# Substitutions in a nanobody directed at a DUF3788 family protein

The surface covered by this nanobody lay mostly on the β-strands of its target, a bacterial DUF3788 family protein, and extended onto neighbouring loops. It presented aromatic side chains among lysines and acidic residues.

Target sequence: MKSEDPTKLITGLINFIRFAYSPEEKTKESKEGEKTIFFRKGGKSLCYIETKNGVYTVTVVIGASLNEKVQQADISLKAKDIFKKAKQFHDGKWLFFEIKTNRDIDDVKSLLAIKRPLRKK

Starting nanobody sequence: QVQLQESGGGLVQAGGSLRLSCAASGRTSSLYVVGWFRQAPGKEREFVAAIILIIDKAYDADSVKGRFAISRDNAKNTVYLQMNSLKPEDTAVYYCAAATGLLGAFEDSKYSYWGQGTQVTVSS

Backbone model:
């Protein structure tokens, strides 16, 4: 099902991140209209959102201490496969998500909540 | 358009050190990542290290962890690869490369600009 325009999906995600996390932001743009927003909080990455050649990619870095929580998470099979195949670096696994559907957005939001729980305890 | 020029390669004894330099010129403000790759004869080109410029974060391959360090000099548009405790298996042509995006920042196929390469030979 082609449920959503990727541009609308990514705009919604950006608005959600700003509202929910009040992150630090850095933006890099090219003259060709390529753009990346680097969202960080408390000196740590939240995610990076890249627009290139009409494609939207979200990067989430998952630290090794969170591997079990990601494995247990209610995320799509696509997201679990990306996590399984991702290379491990000193700061974690770098997960790259091409955004095409609402499920992709849901997967990203779930991973962000694992990295930085939003509230209540 | 970006041009990359490597320097600092050469012959060194095992256990020794070298520092490679990569000078960038042209539209360097478009760059997101500068990385080093290497290719030994008969082998595929492999990732060595990268620095993500806007967040100033460095990453290295497991095979060089603790021995190599990538760094940069913002004022000179130059990226360095400090290579310590060199081993014969480090012998390769080392390439500086640069990318205009983050997607696949550790894969050579995602890099748009490449230097000509500099030979590093480590003798036993």
């Amino acid at each position: 099902m082609k449920s959503e325009d990727p541009t609308k999906l990514i705009t919604g995600l950006i608005n959600f991140i700003r509202f929910a996390y009040s992150p630090e932001e850095k933006t890099k743009e090219s003259k060709e209209g390529e753009k990346t927003i680097f969202f960080r909080k408390g000196g740590k990455s939240l995610c990076y959102i890249e627009t290139k050649n009409g494609v939207y990619t979200v990067t989430v870095v998952i630290g090794a201490s969170l591997n079990e929580k990601v494995q247990q998470a209610d995320i799509s099979l696509k997201a679990k496969d990306i996590f399984k195949k991702a290379k491990q670096f000193h700061d974690g696994k770098w997960l790259f998500f091409e955004i095409k559907t609402n499920r992709d957005i849901d997967d990203v939001k779930s991973l962000l909540a694992i990295k930085r729980p939003l509230r209540k305890k | 358009q970006v041009q990359l020029q490597e320097s600092g390669g050469g012959l060194v004894q095992a256990g020794g050190s070298l520092r490679l330099s990569c000078a960038a010129s042209g539209r360097t403000s478009s760059l997101y990542v500068v990385g080093w790759f290497r290719q030994a004869p008969g082998k595929e080109r492999e990732f060595v290290a990268a620095i993500i410029l806007i967040i100033d974060k460095a990453y290295d391959a497991d095979s060089v962890k603790g021995r190599f360090a990538i760094s940069r000099d913002n004022a000179k548009n130059t990226v360095y690869l400090q290579m310590n405790s060199l081993k014969p298996e480090d012998t390769a042509v080392y390439y500086c490369a640069a990318a205009t995006g983050l997607l696949g920042a550790f894969e050579d196929s995602k890099y748009s600009y490449w230097g000509q390469g500099t030979q590093v030979t480590v003798s036993s």

Nothing was measured in a laboratory: all structures and outcomes were computed predictions. Each mutant was built from, and compared with, the parent sequence, meaning the best design up to that point. All substitutions were in the binder.

## S29→P/L31→D/Y59→M/F106→Y

In the binder's CDR1, the S29 backbone hydrogen-bonded to target K28, which L31 only grazed. Binder Y59 in CDR2 lay against target F89, H90, D91 and W94, hydrogen-bonding to D91, while binder F106 in CDR3 met target F89 and W94. Versus the parent sequence, this mutant was predicted to bind worse, and it was set aside.

The pose shifted. Binder P29 lost contact, D31 took over the backbone bond to target K28, M59 retained only target W94, and Y106 met target K87, F89 and F96. Losing the ring at position 59 may have mattered, but the effects could not be separated.

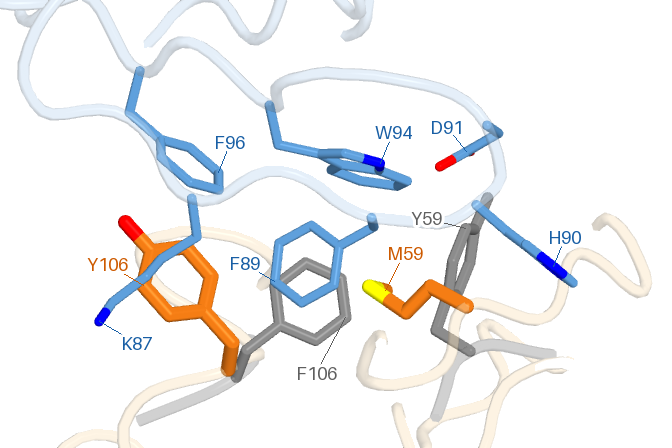
Y59→M and F106→Y near target F89, H90, D91 and W94, with old side chains in gray, new ones in orange and target residues in blue. In every panel, a dashed line is a polar contact in that particular model; a bond that most other predictions lack is treated as absent in the text.

## F106→Y

Alone, this substitution added a hydroxyl to the ring resting on target F89 and W94. Against the target, it made for a worse predicted binder and was dropped.

The tyrosine contacted target K87, F89 and F96 but not W94. Binder K57 gained a salt bridge to target D91, while binder Y59 lost its hold on target H90 and D91. Accommodating the hydroxyl probably displaced the ring and disturbed its neighbours.

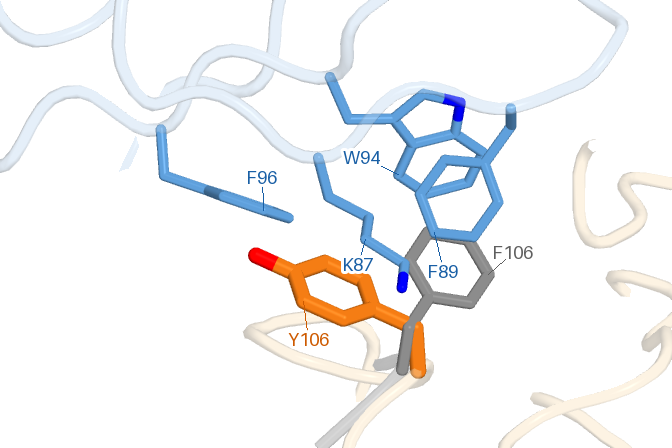
F106→Y beside target K87, F89, W94 and F96.

## Y59→W/G101→L/G104→P/A105→I

Binder Y59 had covered target F89, H90, D91 and W94. In CDR3, G101 had brushed target E50 and K52, and binder G104 and A105 had brushed target F96. The mutant showed greatly reduced predicted binding and was discarded.

No reliable pose emerged, so contacts could not explain the result. Larger side chains may have crowded the interface, or replacing the glycines may have distorted CDR3.

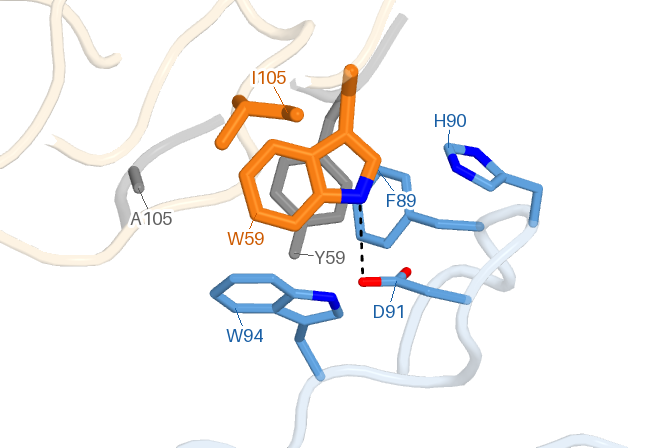
Y59→W and A105→I with target F89, H90, D91 and W94.

## F106→K

Lysine replaced the ring that lay against target F89 and W94. Versus the parent sequence, F106→K was predicted to bind far worse and was not kept.

The binder could no longer be placed with confidence. A flexible, charged chain was probably a poor replacement for a flat, nonpolar face among aromatic residues.

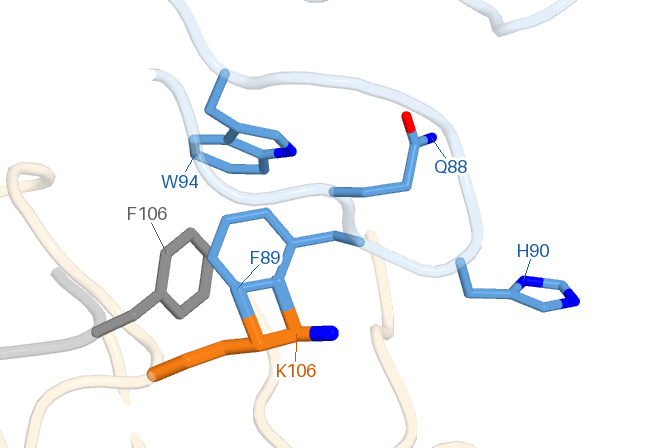
F106→K near target Q88, F89, H90 and W94.

## I54→S

Binder I54 in CDR2, which rested on target F38, became a small polar residue. Against the target, I54→S made for a far worse binder in the prediction, and the parent sequence stood.

The modelled complex was too uncertain to interpret. Serine presumably offered too little nonpolar surface to cover the target's ring.

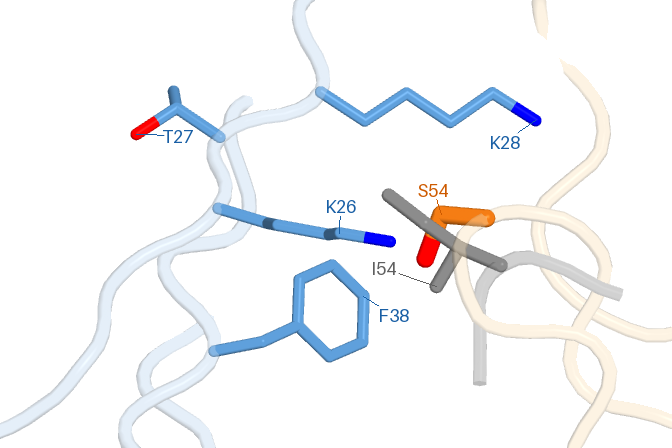
I54→S with target K26, T27, K28 and F38.

## A58→S

Binder A58 in CDR2 had made only glancing contact with target H90. The A58→S mutant showed essentially unchanged predicted binding and was not carried forward.

Serine formed a backbone hydrogen bond with target H90. Such a bond can bring little net gain, because it often replaces one made with water.

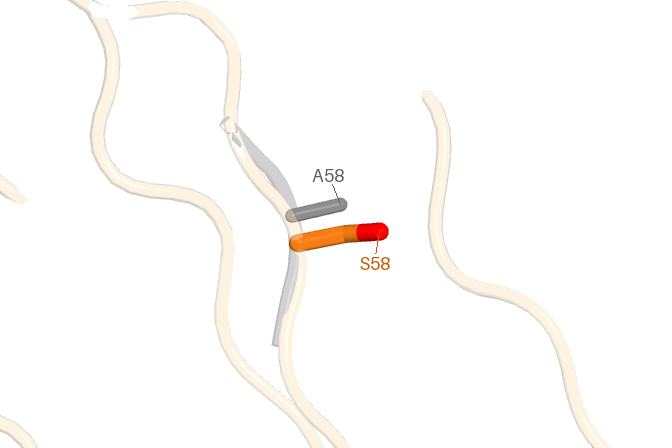
A58→S, with no target residue close enough to be drawn.

## I54→R

Arginine replaced the isoleucine lying on target F38. Versus the parent sequence, I54→R was computed to bind far worse and was rejected.

No dependable pose was found. Together with the serine result, this suggested that the position needed nonpolar character rather than size alone. Nearby target K26 and K28 may also have repelled the positive charge.

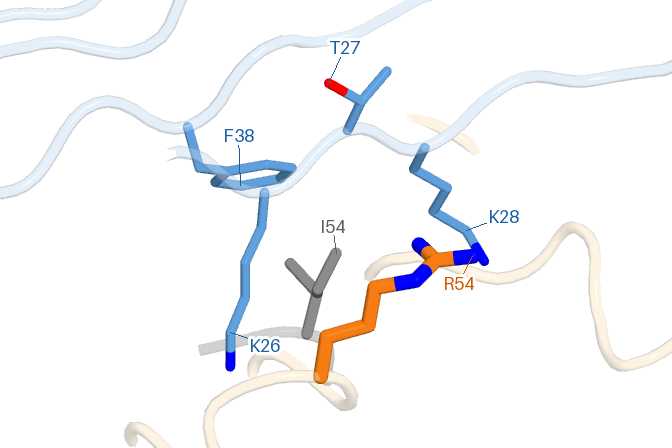
I54→R laid onto the parent sequence's pose, beside target K26, T27, K28 and F38.

## Y32→M/L103→F/G104→K/F106→L

Binder Y32 in CDR1 had contacted target K28 and hydrogen-bonded to target T36. Binder L103 had a backbone bond to target E50 and lay on target F96, which binder G104 skimmed, while binder F106 met target F89 and W94. Against the target, the combination made for a worse predicted binder and was dropped.

Binder M32 touched target K28, T36 and F38 but lacked the hydrogen bond. Binder F103 added target T57, K104 leaned on target F96, and L106 kept only target F89. Hydrogen bonds from binder Y59 and T100 also disappeared. The losses may have outweighed the new packing, though no single substitution could be blamed.

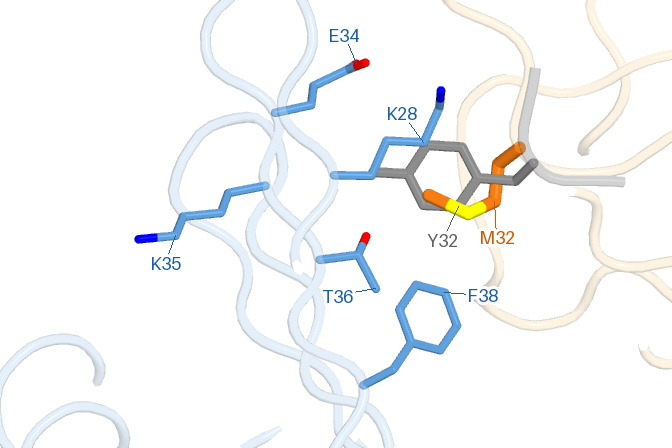
Y32→M among target K28, E34, K35, T36 and F38.

## S30→E/L31→S/T100→Y/G104→F

Binder S30 and L31 had grazed target K28, binder T100 in CDR3 had hydrogen-bonded to target K52, and binder G104 had skimmed target F96. The mutant showed reduced predicted binding, leaving the parent sequence in place.

Binder E30 and S31 made no lasting contact. Binder Y100 lay on target S30 and E34 without the bond to K52, and binder F104 reached target W94. Binder Y32 lost its bond to target T36, and binder L103 exchanged target F96 for T57. The added bulk apparently did not repay the lost hydrogen bonds.

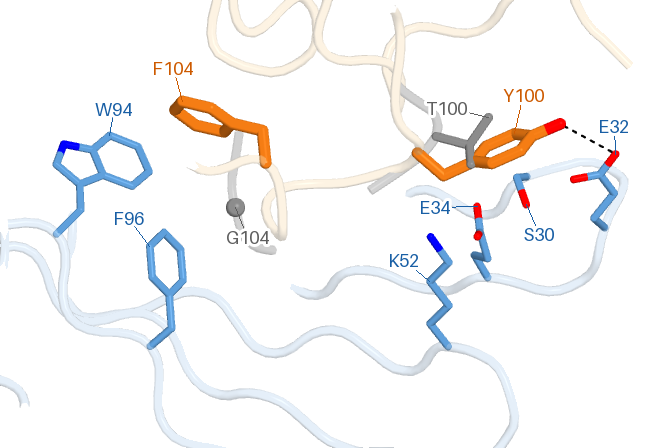
T100→Y and G104→F with target S30, E34, K52, W94 and F96.

## L102→Q

Binder L102 in CDR3 had nestled against target F38 and Y48, with a backbone hydrogen bond to target E50. Versus the parent sequence, L102→Q was predicted to bind far worse and was discarded.

The binder's placement became uncertain. Glutamine is close to leucine in size, so the likely cost was burying a polar amide against aromatic rings.

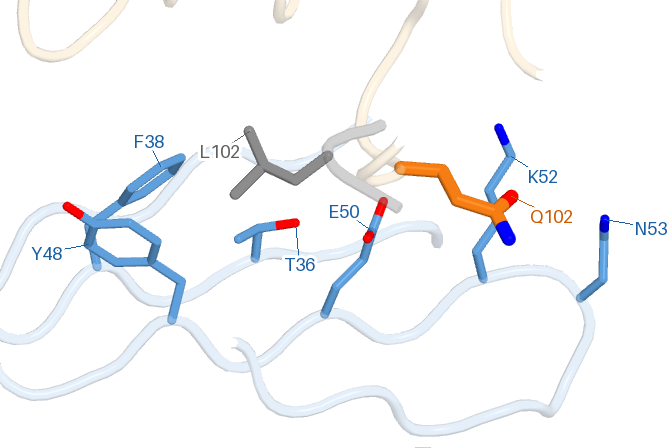
L102→Q laid onto the parent sequence's pose, near target F38, Y48, E50 and K52.

## L103→P

Binder L103 had touched target F96 with its side chain and hydrogen-bonded to target E50 through its backbone. Against the target, L103→P made for a far worse predicted binder and was not kept.

There was no trustworthy pose to inspect. Proline lacks an amide hydrogen and restricts the backbone, so it may have both removed the bond and bent CDR3.

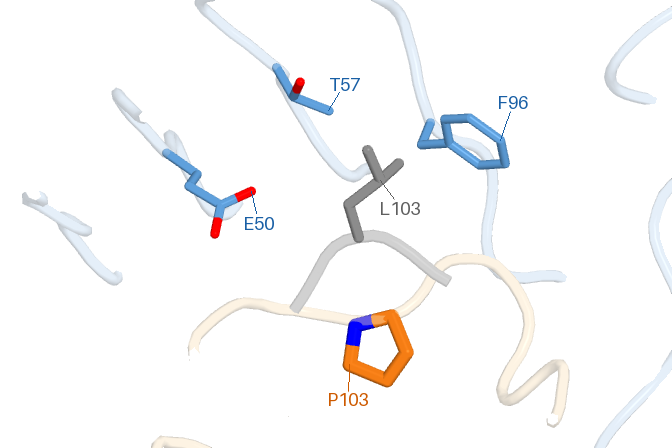
L103→P beside target E50, T57 and F96.

## L103→I

The same leucine, in contact with target E50 and F96, was exchanged for its β-branched isomer. The L103→I mutant showed about the same predicted binding, and the parent sequence was retained.

Isoleucine preserved the backbone bond and settled against target E50 and T57 instead of F96. One patch of packing seemed to have been traded for another of similar worth.

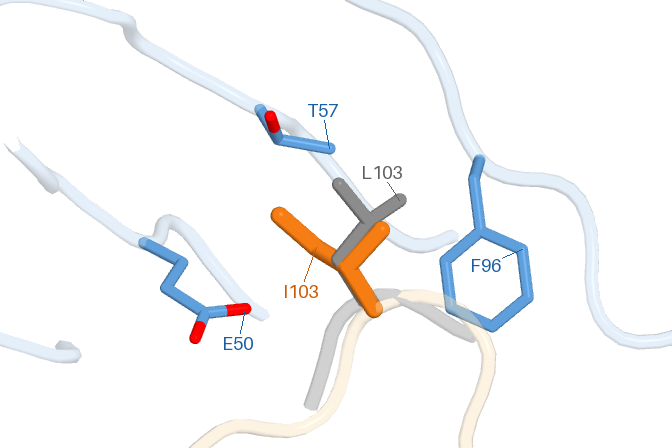
L103→I beside target E50, T57 and F96.

## I55→L

Binder I55 in CDR2 had rested on target F38 and Y48. Versus the parent sequence, I55→L was predicted to bind better, and this mutant became the new parent sequence.

Leucine kept the same partners, while binder L103 gained contact with target T57. The contacts explained little, but moving the branch point outward may have allowed an easier fit against the rings.

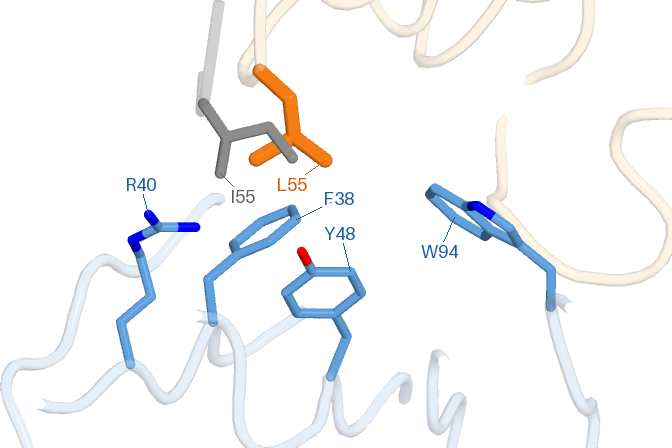
I55→L with target F38, R40, Y48 and W94.

## L103→F

In the new parent sequence, binder L103 lay against target T57 and F96. Against the target, L103→F made for a better predicted binder, and it was carried forward with I55→L.

Phenylalanine held those contacts, made the backbone bond to target E50 and reached target F97. Its ring probably covered more of the strand surface than leucine or isoleucine could. The same substitution had appeared in an earlier unsuccessful combination, showing how a group of changes can conceal a useful one.

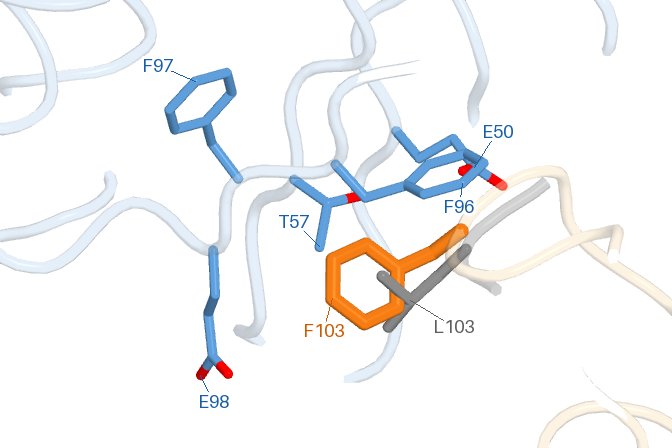
L103→F with target E50, T57, F96, F97 and E98.

## I54→G

Glycine removed the side chain of binder I54, which by then touched target K26, K28 and F38. The I54→G mutant showed reduced predicted binding and was set aside.

Glycine made no persistent contact, although binder L31 gained a backbone bond to target K28. Lost nonpolar packing was again the likely cause. The penalty was milder than with serine or arginine, but those had been tested in a different parent sequence.

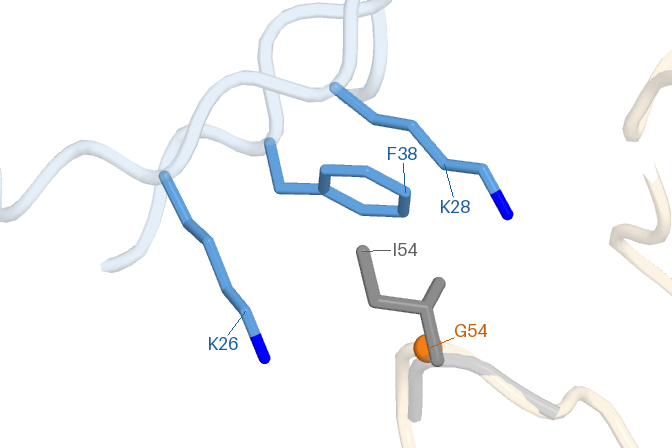
I54→G near target K26, K28 and F38.

## S30→R/I54→V/A58→T/S112→D

Binder S30 had grazed target K28, and binder I54 had touched target K26, K28 and F38. Binder A58 and S112, the latter in CDR3, had no stable partners. Versus the parent sequence, this mutant was predicted to bind better, and all its substitutions were kept.

Binder R30 formed salt bridges with target E32 and E34, and binder D112 paired with target K52. Binder V54 retained target K28 and F38, T58 made a backbone bond to target H90, and T100 gained a hydrogen bond to target E34. Binder L102 left target F38, and binder K57 no longer sat near the like-charged target R40. Better charge pairing was a plausible explanation, but no substitution was tested alone.

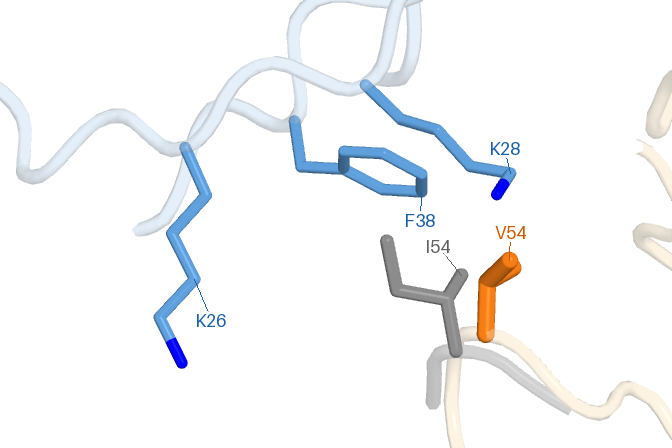
I54→V near target K26, K28 and F38.

## The resulting design

The best design carried S30→R/I54→V/I55→L/A58→T/L103→F/S112→D. Its interface was modelled with confidence, and it was predicted to bind far better than the starting nanobody.

Final sequence: QVQLQESGGGLVQAGGSLRLSCAASGRTSRLYVVGWFRQAPGKEREFVAAIILVLDKTYDADSVKGRFAISRDNAKNTVYLQMNSLKPEDTAVYYCAAATGLFGAFEDSKYDYWGQGTQVTVSS

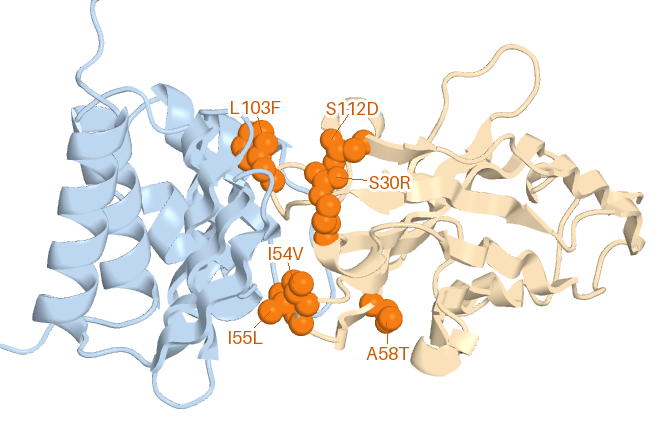
The whole final complex, with the target in pale blue, the binder in pale orange and side chains that differ from the start as orange spheres.

## What this target wants from a binder

The predictions favored nonpolar CDR2 and CDR3 side chains over the target's aromatic residues. Around target F38 and Y48, this meant isoleucine or valine at binder position 54 and leucine at 55 and 102. Phenylalanine was preferred at binder position 103, against target T57, F96 and F97, and at binder position 106, against target F89, W94 and F96.

Around this core, the favored designs kept the hydrogen bonds of binder Y32, Y59 and T100, and the CDR3 backbone's bonding to target E50. Binder R30 facing target E32 and E34, and binder D112 facing target K52, supplied complementary charges. Support for these polar side chains came only from combined substitutions.

The predictions disfavored polar or charged residues at binder positions 54, 102 and 106, even the added hydroxyl of tyrosine at 106. They also argued against glycine at 54, proline at 103, and combinations that added bulk at the expense of existing hydrogen bonds.